# Reshaping a nanobody against a streptococcal LXG protein

The starting design is a nanobody that sits against helices of an LXG domain-containing protein from Streptococcus. Its CDR2 loop covers a largely aromatic patch, while CDR3 hydrogen-bonds to the target's backbone. Every structure and binding outcome here is computed, not measured.

Target: MSDASLRASVQKNEALKSKYQSVQNSIAWNGLSTKRGLASANALVDKCKDYLDKIDGNDGYGYLSNFRDKLSTDYETLKGYRDFVRDSNKAFMAMYEELGNHITALNSAISRDKNAYNKGKKFWERI

Starting binder: DVQLQASGGGSVQAGGSLRLSCVASQNLSRNYLMGWYRQVPGSQRERVALILRDNPLYAGSVEGRFTISRDNAKNSIYLQMNNLKPEDSAVYYCRALNEDDYWGQGTQVTVSS

Modelled complex:
Amino acid sequence: MSDASLRASVQKNEALKSKYQSVQNSIAWNGLSTKRGLASANALVDKCKDYLDKIDGNDGYGYLSNFRDKLSTDYETLKGYRDFVRDSNKAFMAMYEELGNHITALNSAISRDKNAYNKGKKFWERI
Amino acid sequence: DVQLQASGGGSVQAGGSLRLSCVASQNLSRNYLMGWYRQVPGSQRERVALILRDNPLYAGSVEGRFTISRDNAKNSIYLQMNNLKPEDSAVYYCRALNEDDYWGQGTQVTVSS
């Protein structure tokens, strides 16, 4: 490749790396760090499940059927919220990792092209 | 269950330096987002510095003055605070976040004019 082509490749890949790093930083700062832990949501979901199991485990509680049905609906809503937050956090982490892999590949390509460009050059000519 | 122990706070004149330490009671994976938050009485905790997979991030107000680092062998993170200002006075809390969310008890930093 010509010196001009190598310089253009380095500039393009450094710009793309900067963009990926910016998105990766935002995932950590604005995404992951602003999420709350799931301990309270898990405890509430578990408590609702325990009450439903107790009602369903005893035929003598048939008079509670309307309450049981409402609690079951609320349980499914709460569980859906908890699962969404958990799955969202996993997706953010997966995106963070994938961006990291791309940045690693870009660093390798940049290093390779810089080495090719700098071969046989004085230190003041190097990029 | 994980416990975080924060230390290194104290009183210092403006322009001075402090180094905070946070030690986890057990080894935490690289997937934990760890960091430092601070709180002035009557306000919410604010993010100061974060580190994930050895990539540090900073609030704009502390960038260039504070440095977060992580030593996985010692289950620790650190916050080197240089050129301290009175507005940096707060209780500093360390946090370790993955699916679980752990907080330290805090360490007081007081910067006098």

Numbering is sequential along each chain, not by an antibody scheme. Each trial mutates the parent, the best binder so far.

## Leucine 50 to tyrosine, leucine 57 to methionine, aspartate 101 to threonine

Would these mutations make the binder hold on more firmly?

Result: No, far less firmly, by prediction. The parent's leucines both touch target Trp29, and its Asp101 bonds to target Gly37. The variant cannot be placed reliably, so contacts offer no explanation.

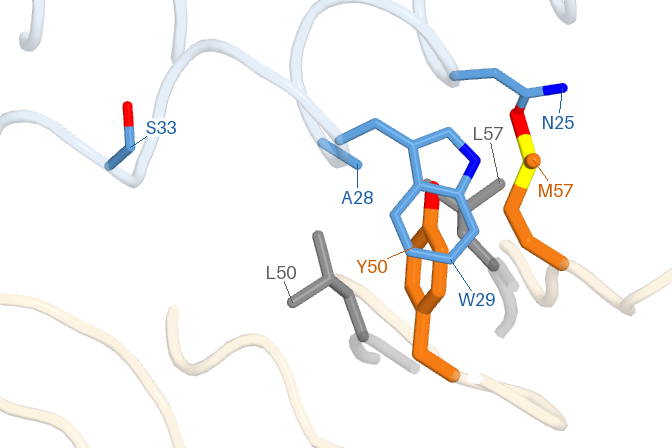
Tyr50 and Met57 (orange) replace leucines (gray) near target Asn25, Ala28, Trp29 and Ser33 (blue). Throughout, dashed lines are the polar contacts of just the one model drawn; the text follows the consensus of the predictions, so the two can differ.

## Arginine 53 to glycine, leucine 57 to threonine

If the parent acquires this pair, which way does predicted binding move?

Result: Downward. Thr57 still reaches target Asn25 and Trp29, but glycine gives up the salt bridge to target Glu97 and the packing against Tyr96, plausibly the costlier change.

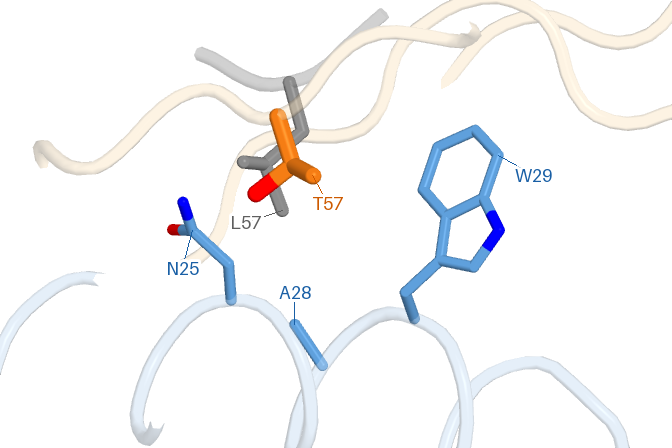
Thr57 replaces leucine near target Asn25, Ala28 and Trp29.

## Leucine 50 to methionine, leucine 57 to threonine

Is modelled binding gained or reduced?

Result: Reduced. The binder sits differently: both positions leave target Trp29, and Thr57 bonds to target Tyr96. That bond apparently cannot replace hydrophobic cover over the tryptophan.

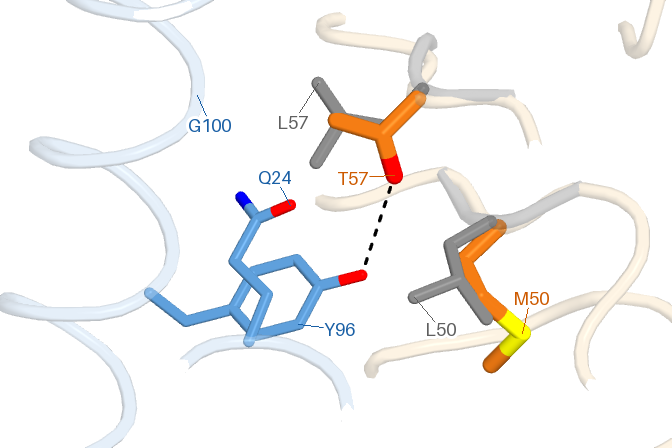
Met50 and Thr57 near target Gln24, Tyr96 and Gly100, with the parent overlaid on the new pose.

## Leucine 57 to tyrosine, asparagine 98 to aspartate

Is the binder expected to attach better afterward?

Result: Yes, it attaches better. Leucine touches only target Asn25 and Trp29; tyrosine adds target Gln24, Ala28 and Tyr96, hydrogen-bonding to the last. A broad ring with a polar tip seems to suit this patch. Position 98, previously free, bonds to the backbone of target Lys35 and Arg36, while binder Asp101 releases target Gly37. The mutations share the credit, and both enter the new parent.

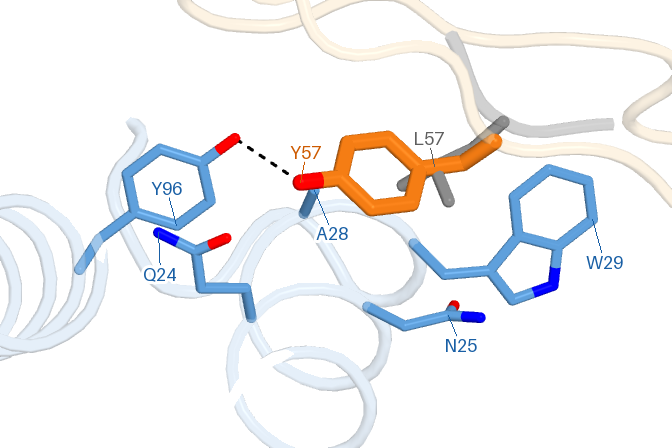
Tyr57 replaces leucine among target Gln24, Asn25, Ala28, Trp29 and Tyr96.

## Leucine 50 to glutamine, arginine 53 to serine, tyrosine 58 to serine

Is this variant a stronger binder?

Result: No, it is predicted to be weaker. Gln50 adds a bond to the backbone of target Ala28, and position 58 stays peripheral. Short Ser53, however, loses the salt bridge and only grazes target Met93 and Tyr96, which may outweigh that gain.

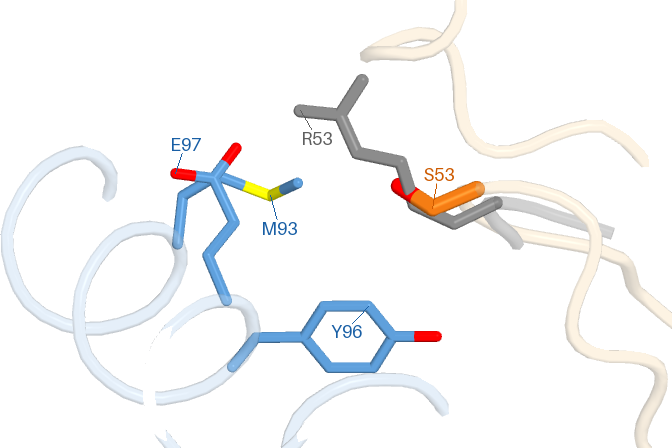
Ser53 replaces arginine beside target Met93, Tyr96 and Glu97.

## Leucine 33 to isoleucine, arginine 53 to phenylalanine

Are these a help, a hindrance or neither for predicted binding?

Result: Neither, really, so the parent stays. Phe53 lies against target Met93, Tyr96 and Glu97, perhaps making up for the salt bridge through packing. Position 33 shifts from target Ala28 and Thr34 to Leu32 and Ser33, and binder Leu52 loses its backbone bond to target Tyr96.

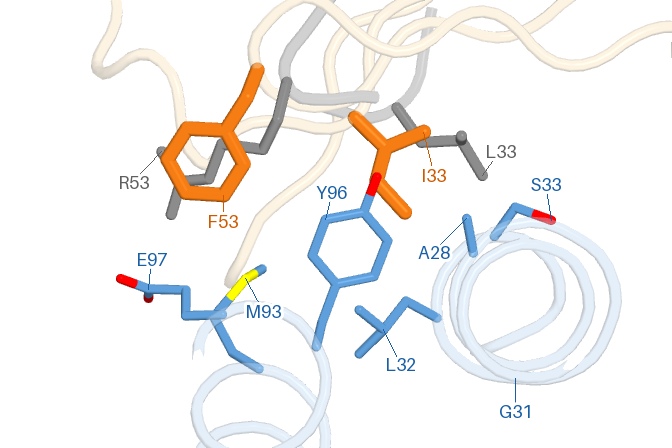
New Phe53 and Ile33 with target Ala28, Gly31, Leu32, Ser33, Met93, Tyr96 and Glu97.

## Leucine 33 to proline, tyrosine 58 to leucine, aspartate 98 to methionine

Would the modelled hold be firmer with these three?

Result: No, less firm. Pro33 trades target Ala28 and Thr34 for Gly31, and Leu58 makes no lasting contact. Met98 keeps the backbone bond to target Arg36 but loses the one to Lys35. Any of these could contribute.

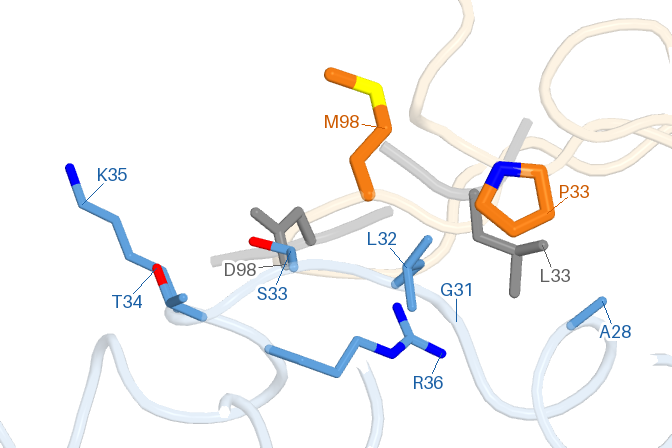
New Pro33 and Met98 with target Ala28 and Gly31 through Arg36.

## Alanine 59 to tyrosine, aspartate 101 to tyrosine

Where would two added tyrosines send computed binding?

Result: Sharply downward, with no dependable pose. The parent's small Ala59 rests on target Trp29, while its Asp101 is free. Crowding at 59 is plausible, though not isolated.

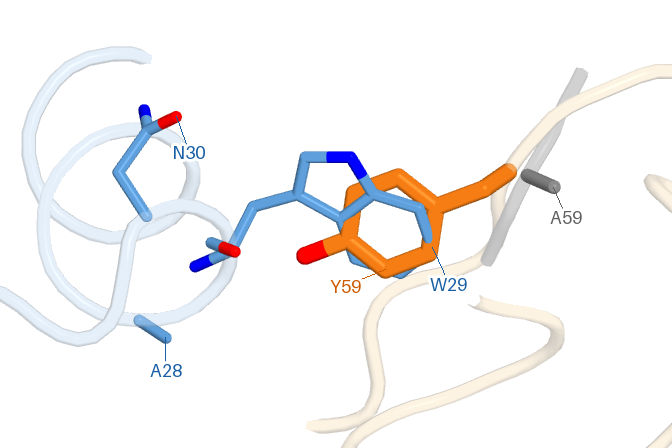
Tyr59 replaces alanine, overlaid on the parent's pose, near target Ala28, Trp29 and Asn30.

## Asparagine 31 to isoleucine, tyrosine 57 to histidine

Does the binder gain or lose predicted affinity?

Result: It loses a great deal. His57 hydrogen-bonds to target Asn25 and Tyr96, but its smaller ring stops packing against Gln24 and Tyr96. Ile31 loses a faint touch on target Met93. Polar bonds alone appear insufficient here.

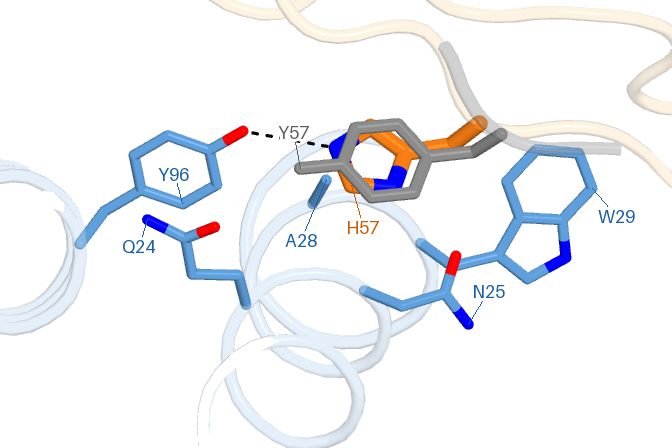
His57 replaces tyrosine among target Gln24, Asn25, Ala28, Trp29 and Tyr96.

## Asparagine 31 to threonine, leucine 52 to isoleucine, tyrosine 57 to tryptophan

Does this version attach better?

Result: No, it is modelled to attach far less well. Trp57 keeps all of tyrosine's partners, Ile52 exchanges target Met93 for Leu32, and Thr31 sits free. Binder Leu33 leaves target Ala28, but other contacts form, so the size of the drop is unexplained.

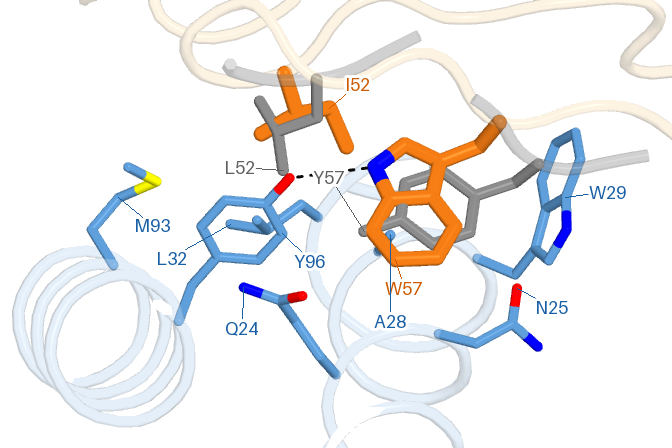
New Trp57 and Ile52 with target Gln24, Asn25, Ala28, Trp29, Leu32, Met93 and Tyr96.

## Leucine 52 to isoleucine, tyrosine 57 to serine

Is a stronger binder predicted from this pair?

Result: No, a much weaker one. Of tyrosine's partners, Ser57 retains only target Trp29, and Ile52 loses the backbone bond to target Tyr96. Serine is probably too short to span the patch.

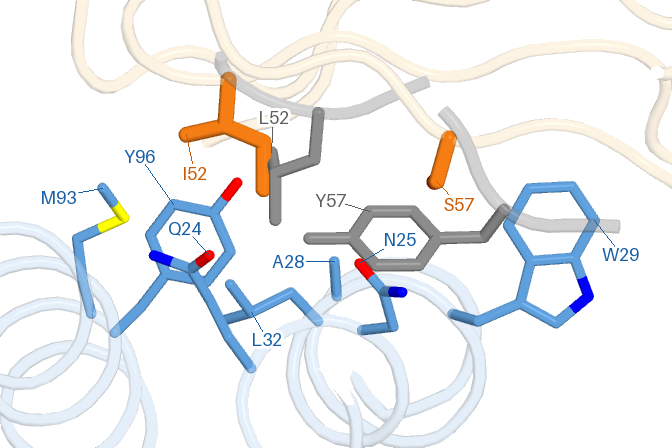
New Ser57 and Ile52 with target Gln24, Asn25, Ala28, Trp29, Leu32, Met93 and Tyr96.

## Tyrosine 57 to leucine, glutamate 99 to glycine

What is the verdict: help, hindrance or neither?

Result: A hindrance to predicted binding. Leu57 falls back to target Asn25 and Trp29, and glycine surrenders glutamate's packing against target Lys35 and Leu38. Binder Asp101 regains target Gly37, apparently without making up the difference.

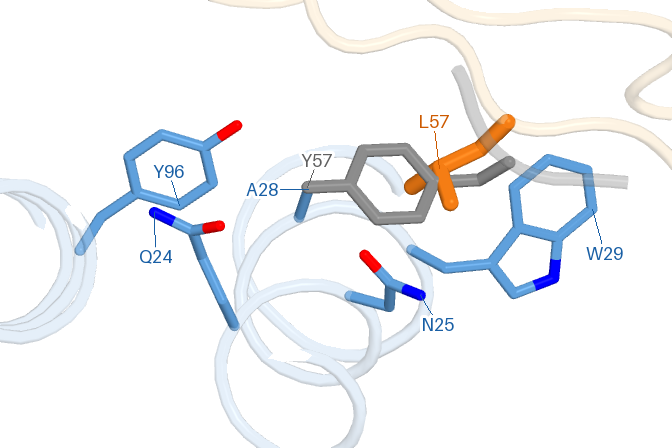
Leu57 replaces tyrosine among target Gln24, Asn25, Ala28, Trp29 and Tyr96.

## Methionine 34 to valine, tyrosine 57 to alanine, aspartate 98 to serine

Would these smaller side chains give a firmer grip?

Result: No, the computed grip is far looser. Ala57 keeps only target Trp29, and Ser98 exchanges two bonds to the target's backbone for a brush with its Thr34. Binder position 34 makes no lasting contact either way, so the other losses probably dominate.

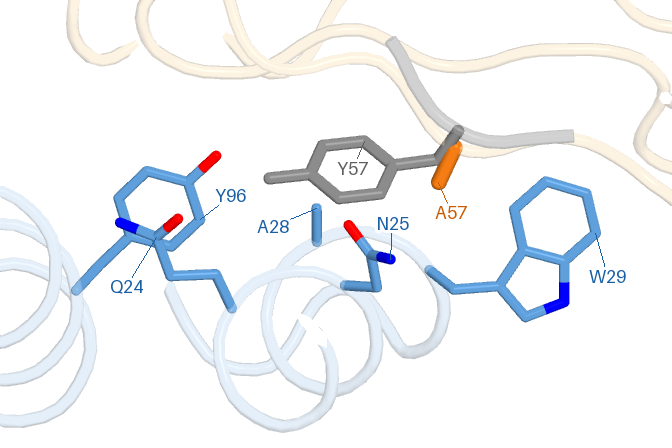
Ala57 replaces tyrosine among target Gln24, Asn25, Ala28, Trp29 and Tyr96.

## Leucine 50 to proline, tyrosine 57 to phenylalanine

In which direction would binding be expected to move?

Result: Steeply downward. Lacking the hydroxyl, Phe57 loses the bond to target Tyr96 and touches only Asn25 and Ala28. Pro50 still meets target Trp29 but may strain the binder's backbone, so the hydroxyl's share is uncertain.

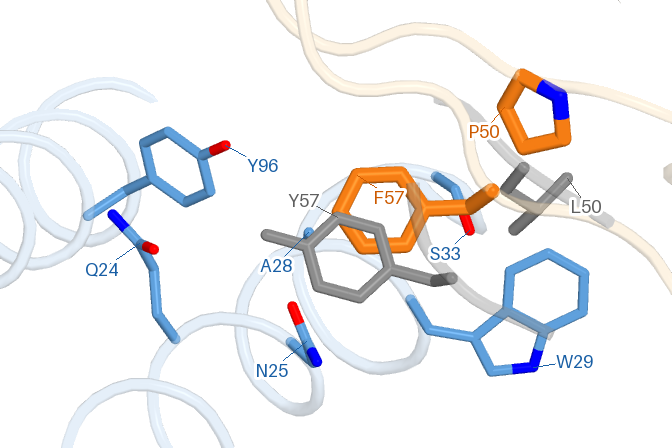
New Phe57 and Pro50 with target Gln24, Asn25, Ala28, Trp29, Ser33 and Tyr96.

## Tyrosine 57 to leucine, aspartate 98 to serine

Is predicted binding gained or reduced here?

Result: Reduced. Leu57 again reaches only target Asn25 and Trp29, while Ser98 bonds to target Lys35 but no longer Arg36. The drop is milder than in the trial combining Ala57 with Ser98, suggesting that leucine preserves some useful packing.

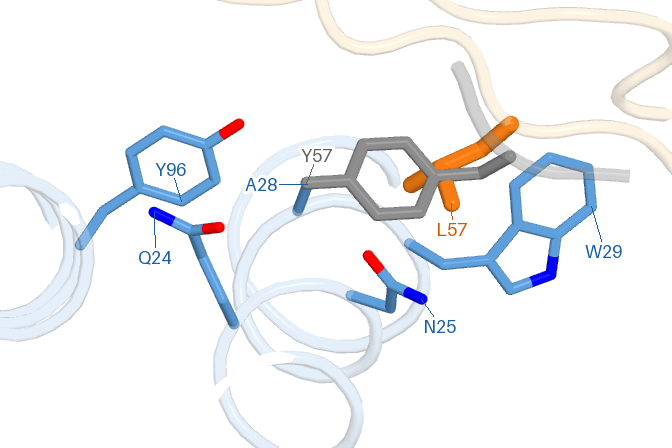
Leu57 in tyrosine's place beside target Gln24, Asn25, Ala28, Trp29 and Tyr96.

## Arginine 30 to tyrosine, leucine 33 to tryptophan, asparagine 55 to leucine

After these mutations, is modelled attachment better?

Result: No, it is far poorer. Leu55 cannot reproduce asparagine's hydrogen bond to target Tyr96, Tyr30 loses a light touch on target Glu97, and Trp33 swaps target Thr34 for Leu32. Lost polarity and added bulk are both possible causes.

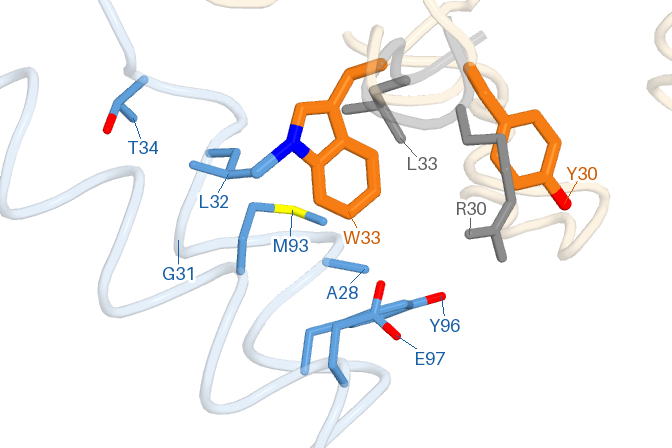
New Trp33 and Tyr30 with target Ala28, Gly31, Leu32, Thr34, Met93, Tyr96 and Glu97.

## Asparagine 55 to glutamine, leucine 97 to phenylalanine

Does this make a stronger binder?

Result: No, a weaker one, as computed. The longer Gln55 misses the bond to target Tyr96, hinting that reach matters as well as polarity. Phe97 moves from target Thr34 and Arg36 to Lys35 and may also contribute.

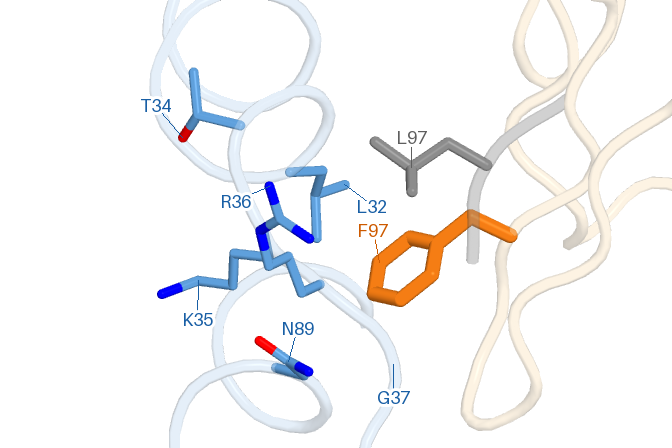
Phe97 replaces leucine near target Leu32, Thr34, Lys35, Arg36, Gly37 and Asn89.

## Arginine 53 to phenylalanine, glutamate 99 to aspartate, aspartate 100 to tyrosine

Do these help or hinder predicted binding, or do neither?

Result: They help, and all three are kept. Where aspartate has no lasting partner, Tyr100 rests on target Asn42 and hydrogen-bonds to Asp46. Asp99 leaves target Lys35, keeps Leu38 and bonds through its backbone to Asn42. Phe53 gives up the salt bridge but lies against target Tyr96 and Glu97. Since the earlier Phe53 trial comes out level, the gain plausibly lies in CDR3, where a neutral hydrogen-bond donor should suit target Asp46 better than another acid.

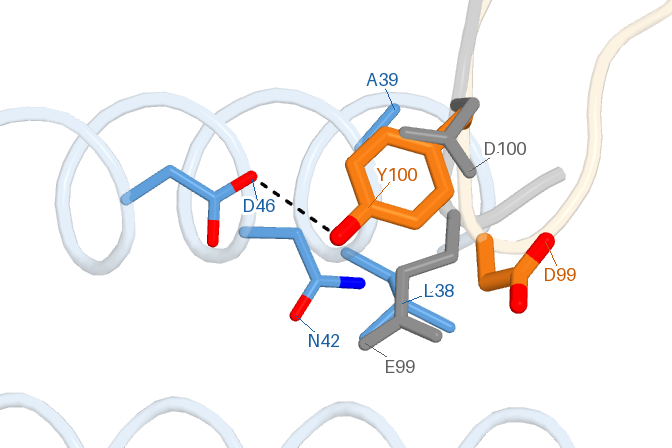
New Asp99 and Tyr100 by target Leu38, Ala39, Asn42 and Asp46, with the parent overlaid on the new pose.

## The resulting design

The best design carries Phe53, Tyr57, Asp98, Asp99 and Tyr100. It has a confidently modelled interface and is predicted to bind far better than the start.

Final binder: DVQLQASGGGSVQAGGSLRLSCVASQNLSRNYLMGWYRQVPGSQRERVALILFDNPYYAGSVEGRFTISRDNAKNSIYLQMNNLKPEDSAVYYCRALDDYDYWGQGTQVTVSS

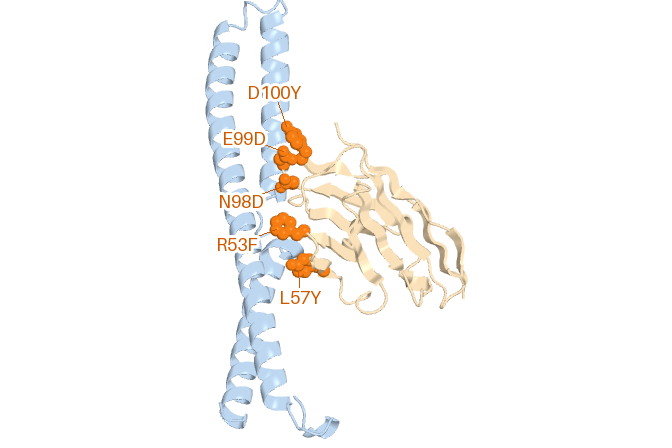
The final complex, with the target pale blue, the binder pale orange and mutated side chains as orange spheres.

## What does this target want from a binder?

The predictions favor a CDR2 that covers target Trp29 and Tyr96. Binder Tyr57 is central, combining broad packing with a hydrogen bond. Every trial replacing it fares worse, even with other aromatics, although each also carries other mutations. Around it, the favored binder keeps hydrophobic Leu50 and Leu52, small Ala59 and a short amide at 55. Position 53 appears to need a large side chain, either arginine or phenylalanine.

In CDR3, the predictions favor Asp98, which ends up salt-bridged to target Lys35, and Asp99 with Tyr100, which extend the interface to target Asn42 and Asp46. They disfavor combinations that shrink binder positions 53 or 57, put proline at 33 or 50, or place bulky rings at 33 or 59.